# Designing a minibinder for a YgjP-like metallopeptidase domain

The target is a YgjP-like metallopeptidase domain-containing protein from Propionispora.

Target sequence: MDKTITLEDRTFLCHITYQKKRKTVQLKLTNSNSLDIVAPLGCQLATIEKIVVQKSKWILSRIAQLTALSAIPVNQHIQNGAALLYQGEIFQLRFSYNNTILPVYISGQEIVIALPDQSVSPEYIATQLRKWYGHAAARQLAHRTSCWSAKLKVCPKRISIKDQKTRWGSCSSSGTVSYNWRIIMAPPSVMDYLVIHELCHFLEPNHSHKFWSLVEKFSPTYRQERNWLKKNGPLLSRIL

Starting binder: MSEFKGGFSMSIKTVKLLPKLEEEILRAIENGEDPEKVIARLMKKAKKKAKKLGESDEDLESMSSVFGFFTQEVLAKQ

Structure prediction before any mutation:
Amino acid sequence: MDKTITLEDRTFLCHITYQKKRKTVQLKLTNSNSLDIVAPLGCQLATIEKIVVQKSKWILSRIAQLTALSAIPVNQHIQNGAALLYQGEIFQLRFSYNNTILPVYISGQEIVIALPDQSVSPEYIATQLRKWYGHAAARQLAHRTSCWSAKLKVCPKRISIKDQKTRWGSCSSSGTVSYNWRIIMAPPSVMDYLVIHELCHFLEPNHSHKFWSLVEKFSPTYRQERNWLKKNGPLLSRIL
Amino acid sequence: MSEFKGGFSMSIKTVKLLPKLEEEILRAIENGEDPEKVIARLMKKAKKKAKKLGESDEDLESMSSVFGFFTQEVLAKQ
């Protein structure tokens, strides 16, 4: 069943399906203009409409994020004004030819890169951005790993922050916890989820029911963060 | 300018030094000490501590790079 709903001058195609065993209404934004809605059997259309209106802030925020993420260059020439992701927020890249002691820094909603002149190669710009992301990730993950290891009462031996090809994180039998530096682009809650996940392997090596119960204790909304990585992870792996 | 290749590796004992050093720098600056002198002193102290913890030269470089990133942000705000 399809229904059109307007929120703040934006029109959405809502595709509604009903399931017998559901107790709640689920909303999924499939693109910037459409919602998939799964409702309990017998749920009234007016109730569904009320829920969509009540969730309008979330829907519009998610659309803004999807629109901004689609503008992030992947395997592309980085240009002045490009959209970049940092800690779950969209920043605009700004080229600066002013002499500063920082090669890359944040100012407001901008990531500013200090360039020697206008003739620098795209590869130079990408390299400076990778260095900056790598340092930011190392600092954030080092701090978060130290904090969560104390709370979980576990003792990793080493932290490694690198460009891992297949996983966001890992925990070795030798006690090394490793992270992909690209996790710095994700919201802080997703970073915390990843850190907690890897540290929980010190107590529960397998992804058993006990493992996920432990994760949920320290990251109560972990399903949201895990879903964020599943949905957005392929994009992040292609940036820089 | 070298390419970013390997990332960072540190022992957890070295990682635990970083927030303490950052706090110490911010406190010293708040008390009116010269930021550049404080950072230089504390970096030297941190390297000595990490070396005593058994960090390799690569691990000392990782620590220095991460701490240097923070200190550059502090200096830029002065």
């Amino acid at each position: 069943m399809d229904k059109t709903i307007t929120l703040e001058d934006r029109t959405f195609l809502c595709h509604i399906t009903y399931q017998k065993k559901r107790k709640t209404v689920q909303l999924k934004l499939t693109n910037s203009n459409s919602l998939d809605i799964v409702a309990p059997l017998g749920c009234q259309l007016a109730t569904i409409e009320k829920i969509v209106v009540q969730k309008s802030k979330w829907i519009l925020s998610r659309i803004a994020q999807l629109t901004a993420l689609s503008a992030i260059p992947v395997n592309q020439h980085i240009q002045n004004g490009a959209a970049l992701l940092y800690q779950g927020e969209i920043f605009q890249l700004r080229f600066s030819y002013n002499n500063t002691i920082l090669p890359v820094y944040i100012s407001g909603q901008e990531i500013v890169i200090a360039l020697p002149d206008q003739s620098v190669s795209p590869e130079y710009i990408a390299t400076q951005l990778r260095k900056w992301y790598g340092h930011a990730a190392a600092r954030q993950l080092a701090h978060r790993t130290s904090c969560w290891s104390a709370k979980l009462k576990v003792c990793p031996k080493r932290i490694s922050i690198k460009d891992q090809k297949t996983r966001w994180g890992s925990c070795s039998s030798s006690g090394t916890v490793s992270y992909n530096w690209r996790i710095i682009m994700a919201p802080p809650s997703v970073m915390d989820y990843l850190v907690i996940h890897e540290l929980c392997h010190f107590l529960e090596p397998n992804h058993s029911h006990k493992f996920w119960s432990l994760v949920e204790k320290f990251s109560p909304t972990y399903r949201q963060e895990r879903n964020w990585l599943k949905k957005n992870g392929p994009l992040l792996s292609r940036i820089l | 300018m070298s390419e970013f290749k390997g990332g960072f590796s540190m022992s957890i004992k070295t990682v635990k030094l970083l927030p303490k050093l950052e706090e110490e720098i911010l406190r010293a600056i708040e008390n009116g000490e010269d930021p550049e002198k404080v950072i230089a002193r504390l970096m030297k102290k941190a390297k000595k501590k990490a070396k005593k913890l058994g960090e390799s030269d690569e691990d000392l470089e990782s620590m220095s790079s991460v701490f240097g990133f923070f200190t550059q942000e502090v200096l830029a705000k002065q």

Every structure and binding outcome here is computed rather than measured.

## 1. p.Ala76Leu

Problem: Would a candidate with p.Ala76Leu outcompete the starting binder?

Solution: No, it is predicted to lose. In binder helix 3, Ala76 rests against target Leu102, whereas the larger leucine meets target Tyr105. Binder Ile12 and Val15 gain contact with target Ile159, but binder Ser65 loses its hydrogen bond to target His135 and binder Phe4 leaves target Arg130. The added bulk may shift how the binder sits.

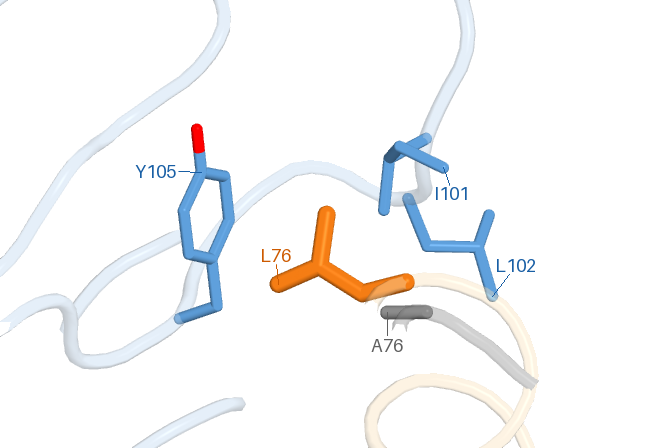
The p.Ala76Leu change, with the old side chain gray, the new one orange, and target Ile101, Leu102 and Tyr105 blue. In every panel, a dashed line is a polar contact in that particular model; the discussion ignores those that don't recur across predictions.

## 2. p.Gly7Pro

Problem: Is binding increased, decreased or unchanged with p.Gly7Pro?

Solution: Essentially unchanged, by prediction. Binder Gly7, in a loop, only grazes target Ile161. Proline lies against target Lys162, while binder Phe4 loses target Trp181, so gains and losses may cancel. The starting binder remains the working design.

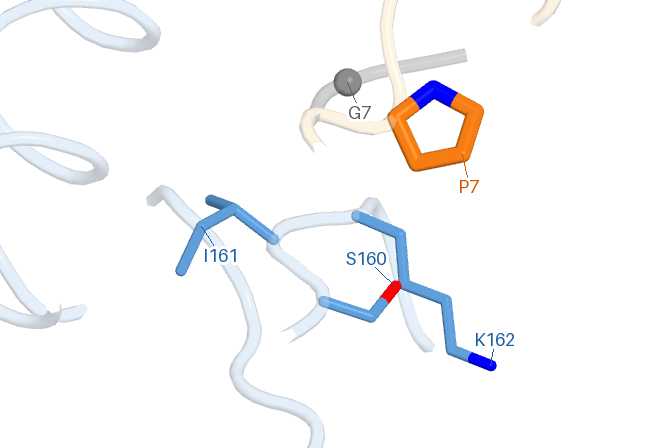
The p.Gly7Pro change beside target Ser160, Ile161 and Lys162.

## 3. p.Met10Tyr + p.Glu73Gln

Problem: Should p.Met10Tyr + p.Glu73Gln count as a downgrade from the working design?

Solution: Yes, a predicted downgrade. Position 10, on the binder's strand, keeps its backbone hydrogen bond to target Ile159. In helix 3, neutral glutamine gives up Glu73's salt bridge to target Arg139, and binder Ser65 and Ala76 also lose contacts. Either change could be responsible.

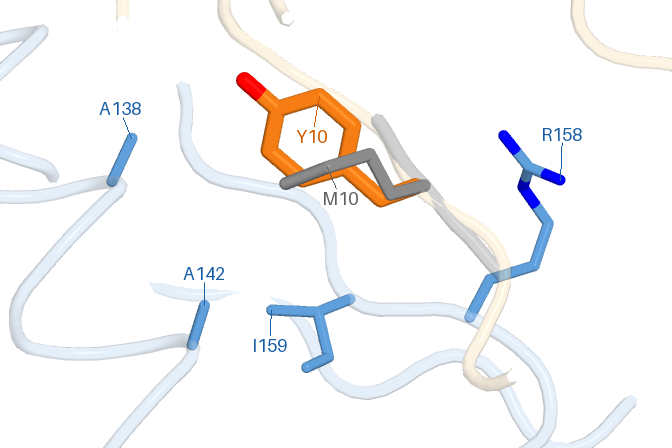
The p.Met10Tyr change with target Ala138, Ala142, Arg158 and Ile159.

## 4. p.Phe69Pro + p.Leu75Ala

Problem: Does the binder bind better with p.Phe69Pro + p.Leu75Ala?

Solution: No, modelled binding is worse. Phe69, in binder helix 3, spans target Trp132, His135 and Ala136. Proline reaches only His135 and may also distort the helix. Further along, alanine removes binder Leu75's faint contact with target Ile101. Losing the aromatic ring seems the likelier cause, though it is not tested alone.

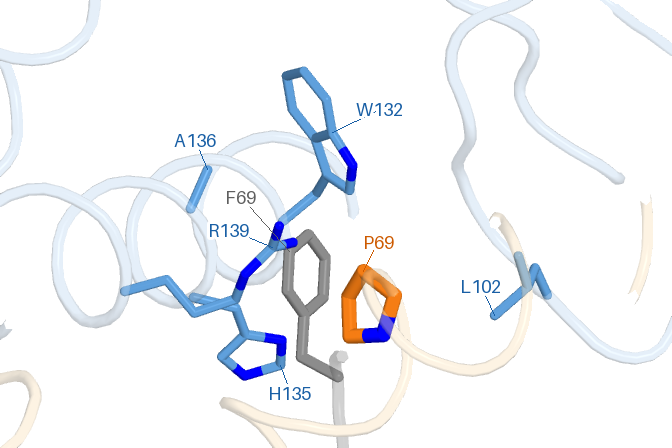
The p.Phe69Pro change facing target Trp132, His135 and Ala136.

## 5. p.Pro19Ile

Problem: Would the p.Pro19Ile candidate outcompete the working design?

Solution: Yes, by a large predicted margin, and it becomes the working design. Pro19, in binder helix 1, hardly reaches target His143, while isoleucine settles against it. Nearby, binder Val15 gains target Ile159, and binder Glu22 now presses against target Arg139 and His143. Replacing proline restores a backbone NH, which plausibly steadies the helix while the branched side chain improves its fit.

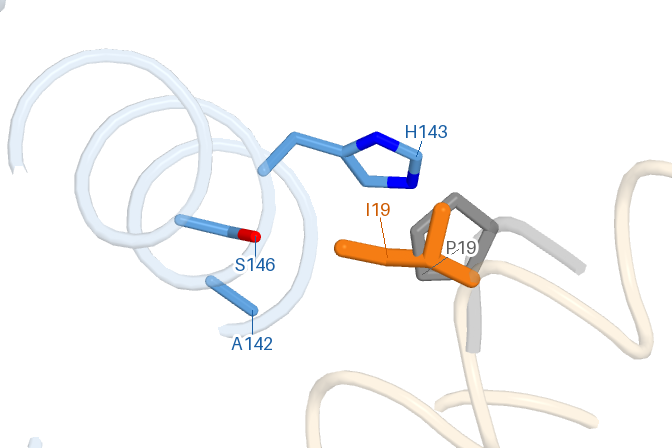
The p.Pro19Ile change beside target Ala142, His143 and Ser146.

## 6. p.Ser9Asn + p.Glu73Gln

Problem: Does p.Ser9Asn + p.Glu73Gln increase binding, decrease it or leave it unchanged?

Solution: Computed binding is about unchanged, so neither change is kept. On the binder's strand, asparagine is polar like Ser9 and preserves its hydrogen bond to target Arg158. Binder Glu73 has no stable target partner in the present working design, and glutamine finds none either.

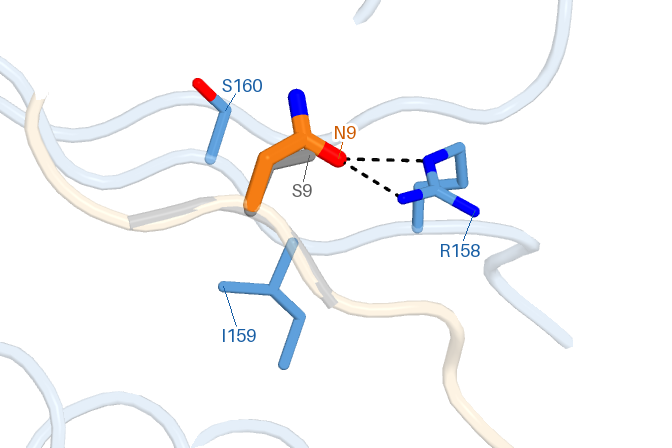
The p.Ser9Asn change alongside target Arg158, Ile159 and Ser160.

## 7. p.Ser65Lys + p.Phe70Gln

Problem: Is p.Ser65Lys + p.Phe70Gln a step down from the working design?

Solution: Yes, the prediction is a step down. Both changes lie in binder helix 3. Lysine loses Ser65's hydrogen bond to target His135, and glutamine only skims target Arg139, where Phe70 fits closely. Binder Glu22 also loosens against that arginine. Aromatic rings suit arginine's flat guanidinium group, which may explain part of the cost.

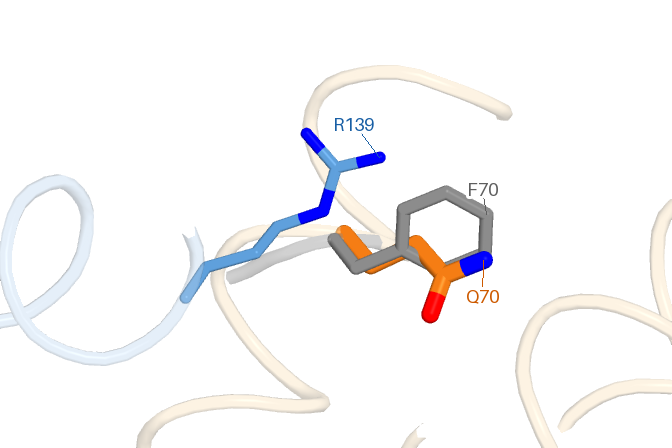
The p.Phe70Gln change next to target Arg139.

## 8. p.Glu73Gln

Problem: Is binding better with p.Glu73Gln alone?

Solution: No, it is expected to be about the same, and the change is set aside. This helix 3 position goes from no lasting contact to a light brush with target Leu102. Its negative charge appears dispensable in this working design.

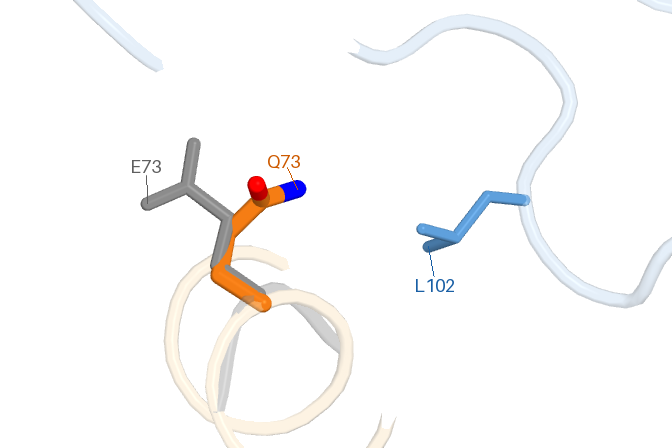
The p.Glu73Gln change near target Leu102.

## 9. p.Glu3Gln

Problem: Would p.Glu3Gln let the candidate outcompete the working design?

Solution: Plausibly not; the predictions look evenly matched. Glu3, in the binder's opening loop, has only a glancing contact with target Arg130, and glutamine makes no consistent one. There seems little to lose here, and the working design stands.

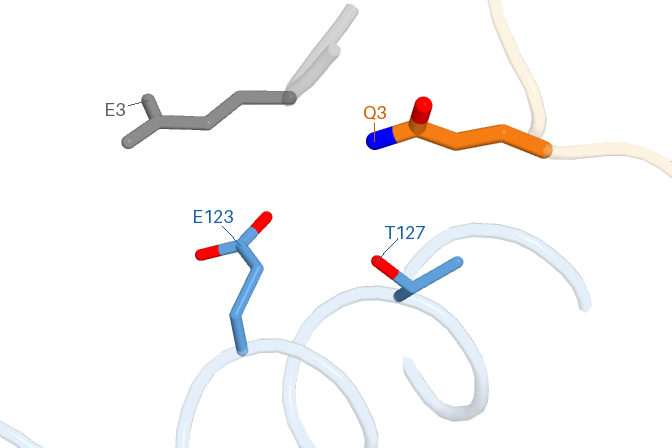
The p.Glu3Gln change with target Glu123 and Thr127, the old binder superimposed on the new pose.

## 10. p.Gly7Phe + p.Phe70Leu

Problem: Does binding rise, fall or hold steady with p.Gly7Phe + p.Phe70Leu?

Solution: Predicted binding falls. Phenylalanine at binder loop position 7 lies against target Lys162, which glycine only grazes. In helix 3, Leu70 still meets target Arg139, and binder Glu73 regains its salt bridge there, although binder Glu22 loses its close fit to that arginine. The contacts do not clearly explain the decline.

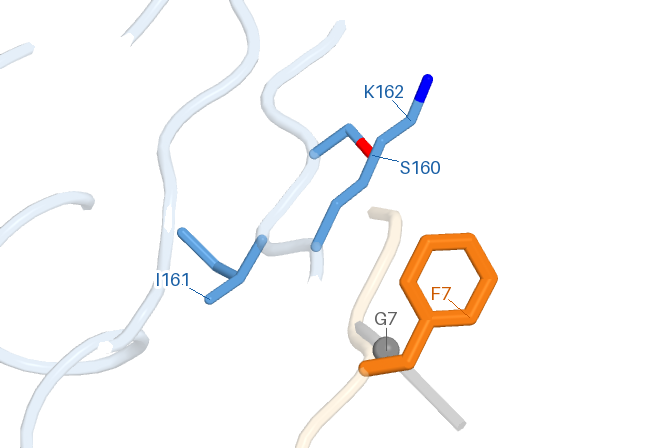
The p.Gly7Phe change beside target Ser160, Ile161 and Lys162.

## 11. p.Ser11Glu + p.Phe69Thr

Problem: Should we consider p.Ser11Glu + p.Phe69Thr a downgrade?

Solution: Yes, a large predicted downgrade. On the binder's strand, glutamate turns Ser11's marginal contact with target Arg158 into a salt bridge. In helix 3, however, threonine abandons Phe69's patch of target Trp132, His135 and Ala136 for Arg139, against which binder Glu22 loosens. The new charge pair probably cannot replace broad aromatic contact, though the changes are not separated.

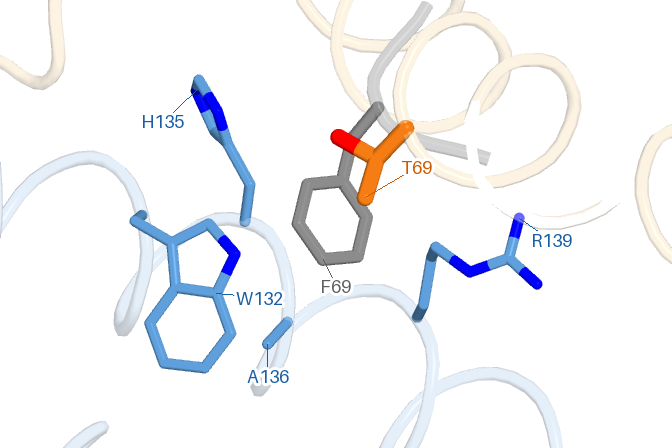
The p.Phe69Thr change with target Trp132, His135, Ala136 and Arg139.

## 12. p.Phe8Trp

Problem: Does the binder hold the target better with p.Phe8Trp?

Solution: No, it is modelled as worse. Phe8, on the binder's strand, nestles against target Gly134, His135 and Ala138. Tryptophan retains only Ala138 of these, although the backbone hydrogen bond to target Ile161 survives. Binder Glu22 also loses packing against target Arg139 and His143. The double ring is probably too large for this site.

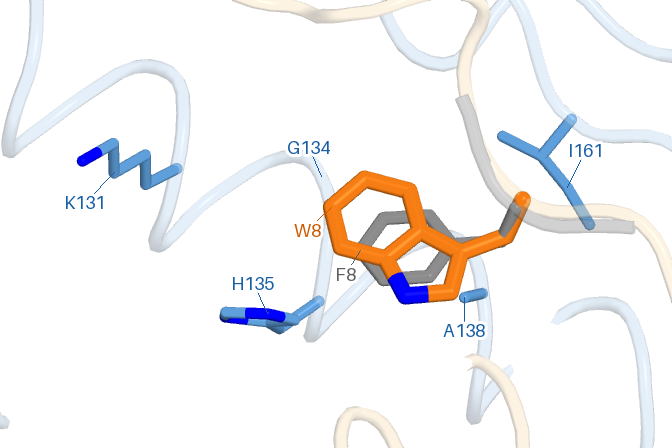
The p.Phe8Trp change among target Gly134, His135, Ala138 and Ile161.

## 13. p.Val15Ala + p.Gln72Trp

Problem: Would a candidate with p.Val15Ala + p.Gln72Trp beat the working design?

Solution: No, it is expected to lose. In binder helix 1, alanine scarcely reaches target Ala142 and Ile159, which Val15 covers. In helix 3, tryptophan keeps Gln72's contact with target Leu102 and adds Pro103, while binder Phe69 loses target Ala136. A hydrophobic gap, a nudged helix or both could account for the result.

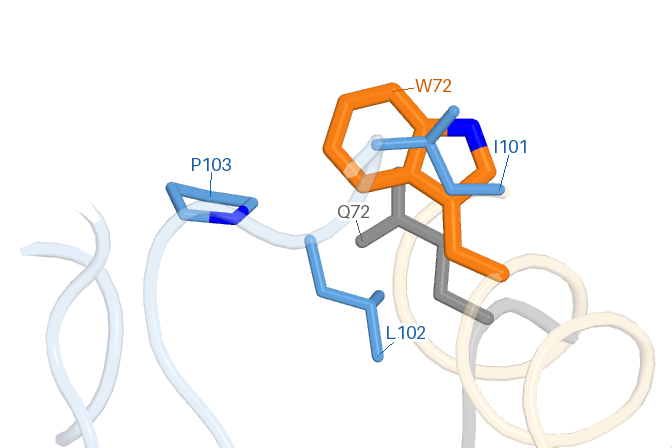
The p.Gln72Trp change near target Ile101, Leu102 and Pro103.

## 14. p.Phe4Leu + p.Glu22Ser

Problem: Is binding increased, decreased or unchanged by p.Phe4Leu + p.Glu22Ser?

Solution: Greatly decreased, by prediction. Binder loop position 4 makes only faint contacts, with target Asp163 before and Arg130 and Gly134 after. In helix 1, short, neutral serine loses Glu22's salt bridge to target Arg139, its hydrogen bond to His143 and its packing against both. Binder Phe8 and Val15 also shed contacts. This points toward Glu22 without isolating it.

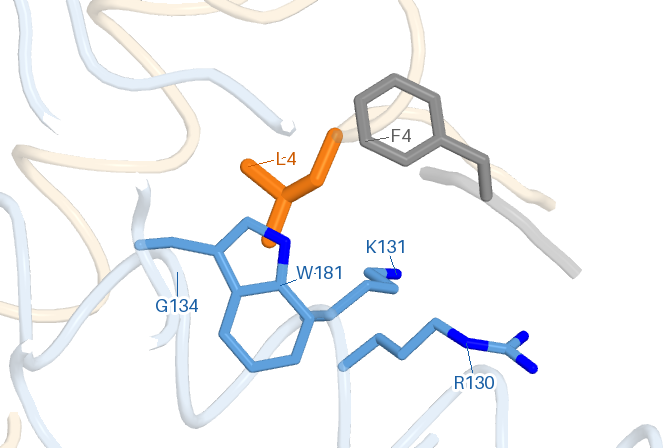
The p.Phe4Leu change with target Arg130, Lys131, Gly134 and Trp181, the old binder superimposed on the new pose.

## 15. p.Ile25Phe + p.Glu73Gln

Problem: Should p.Ile25Phe + p.Glu73Gln count as a downgrade?

Solution: No, a predicted upgrade, and both changes join the working design. Binder Gln73 now hydrogen-bonds to target Trp132 and the backbone of target Val104, where Glu73 has no steady partner. An amide suits this role because it can both donate and accept. Binder Ala76 also gains target Tyr105.

Position 25, in binder helix 1, makes no lasting target contact with either side chain. Yet p.Glu73Gln alone is neutral in candidate 8, so Phe25 may act within the binder, helping to position helix 3.

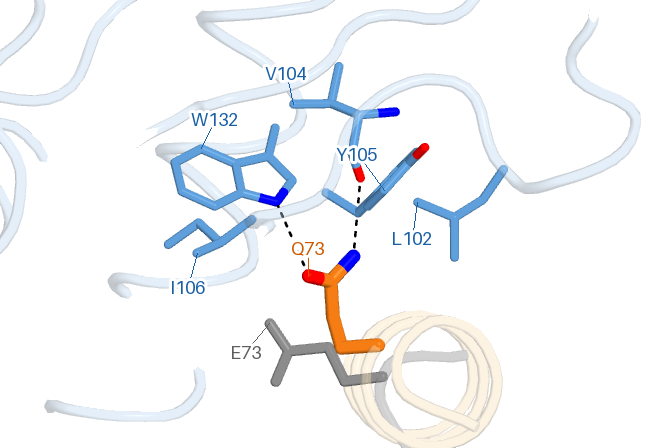
The p.Glu73Gln change with target Val104, Tyr105 and Trp132.

## 16. p.Ile12Met + p.Arg27Glu

Problem: Does the binder bind better with p.Ile12Met + p.Arg27Glu?

Solution: No, computed binding is about the same, and neither helix 1 change is kept. Methionine preserves Ile12's contacts with target Pro156 and Lys157, including the backbone hydrogen bond, and extends to target Thr145 and Ser146. Binder position 27 stays off the interface. Methionine's flexibility may offset its added reach.

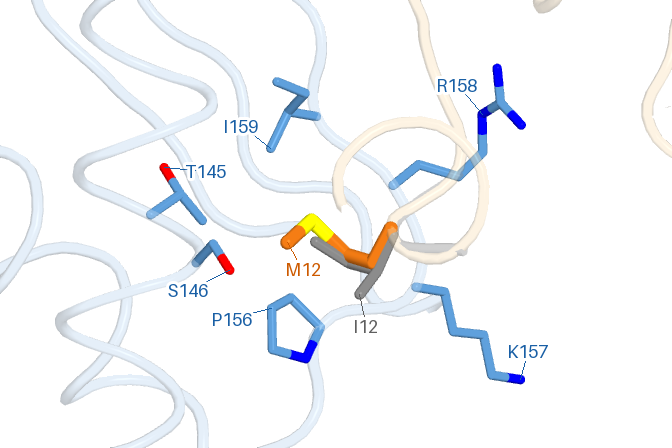
The p.Ile12Met change among target Thr145, Ser146, Pro156 and Lys157.

## 17. p.Ile39Gln

Problem: Would the p.Ile39Gln candidate outcompete the working design?

Solution: Plausibly not; they are modelled as evenly matched, so Ile39 stays. Neither side chain engages the target from this position in binder helix 2, which probably explains the tolerance.

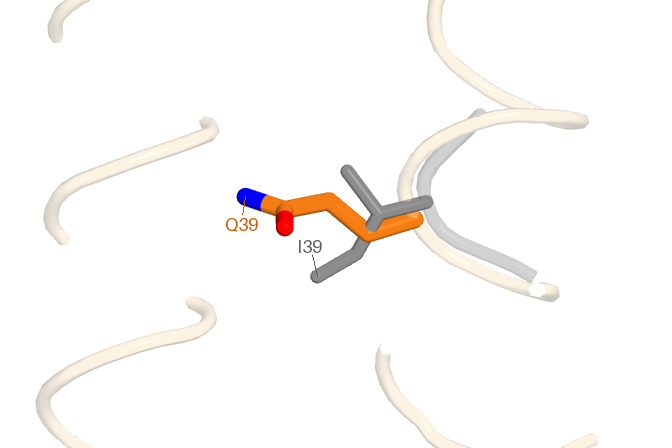
The p.Ile39Gln change, with no target residue near enough to draw.

## 18. p.Glu3Asp + p.Ala76Ile

Problem: Does p.Glu3Asp + p.Ala76Ile raise binding, lower it or leave it unchanged?

Solution: Predicted binding is essentially unchanged, and neither change is kept. Binder Glu3 now forms a salt bridge from its loop to target Lys131, which the shorter aspartate loses. In helix 3, isoleucine meets target Tyr105 just as Ala76 does. Both effects may be small, or they may cancel.

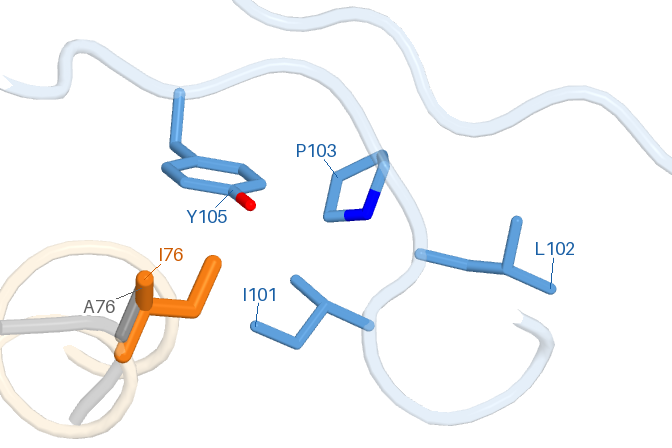
The p.Ala76Ile change beside target Ile101, Leu102, Pro103 and Tyr105.

## The final design

The best design carries p.Pro19Ile + p.Ile25Phe + p.Glu73Gln and is predicted to bind far better than the starting binder.

Final sequence: MSEFKGGFSMSIKTVKLLIKLEEEFLRAIENGEDPEKVIARLMKKAKKKAKKLGESDEDLESMSSVFGFFTQQVLAKQ

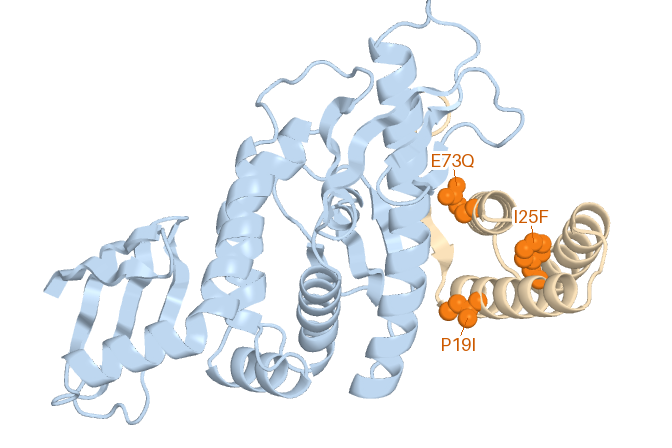
The final complex, with the target pale blue, the binder pale orange and side chains that differ from the start as orange spheres.

## What this target wants

The predictions favor a binder that pairs a strand with the target's strand and covers the neighboring target helix. Binder Phe8, Met10 and Ile12 supply backbone hydrogen bonds to target Ile161, Ile159 and Lys157. Phenylalanines at binder positions 8, 69 and 70 cover the target helix from Trp132 to Arg139, and the small, polar binder Ser65 hydrogen-bonds to target His135.

In binder helix 1, the models prefer branched hydrophobic residues at 15 and 19, against target Ala142, Ile159 and His143, and a glutamate at 22 to engage target Arg139 and His143. An amide at binder position 73, reaching target Val104 and Trp132, is favored in combination with binder Phe25.

The predictions argue against proline at binder helix positions 19 and 69, tryptophan at 8 and leucine at 76. Candidates that shrink binder Val15, Glu22, Phe69 or Phe70 also fare worse, though each carries a second change. Extra contacts alone do not guarantee stronger predicted binding, so preserve the aromatic patch and the fit of helix 1 before reaching for more.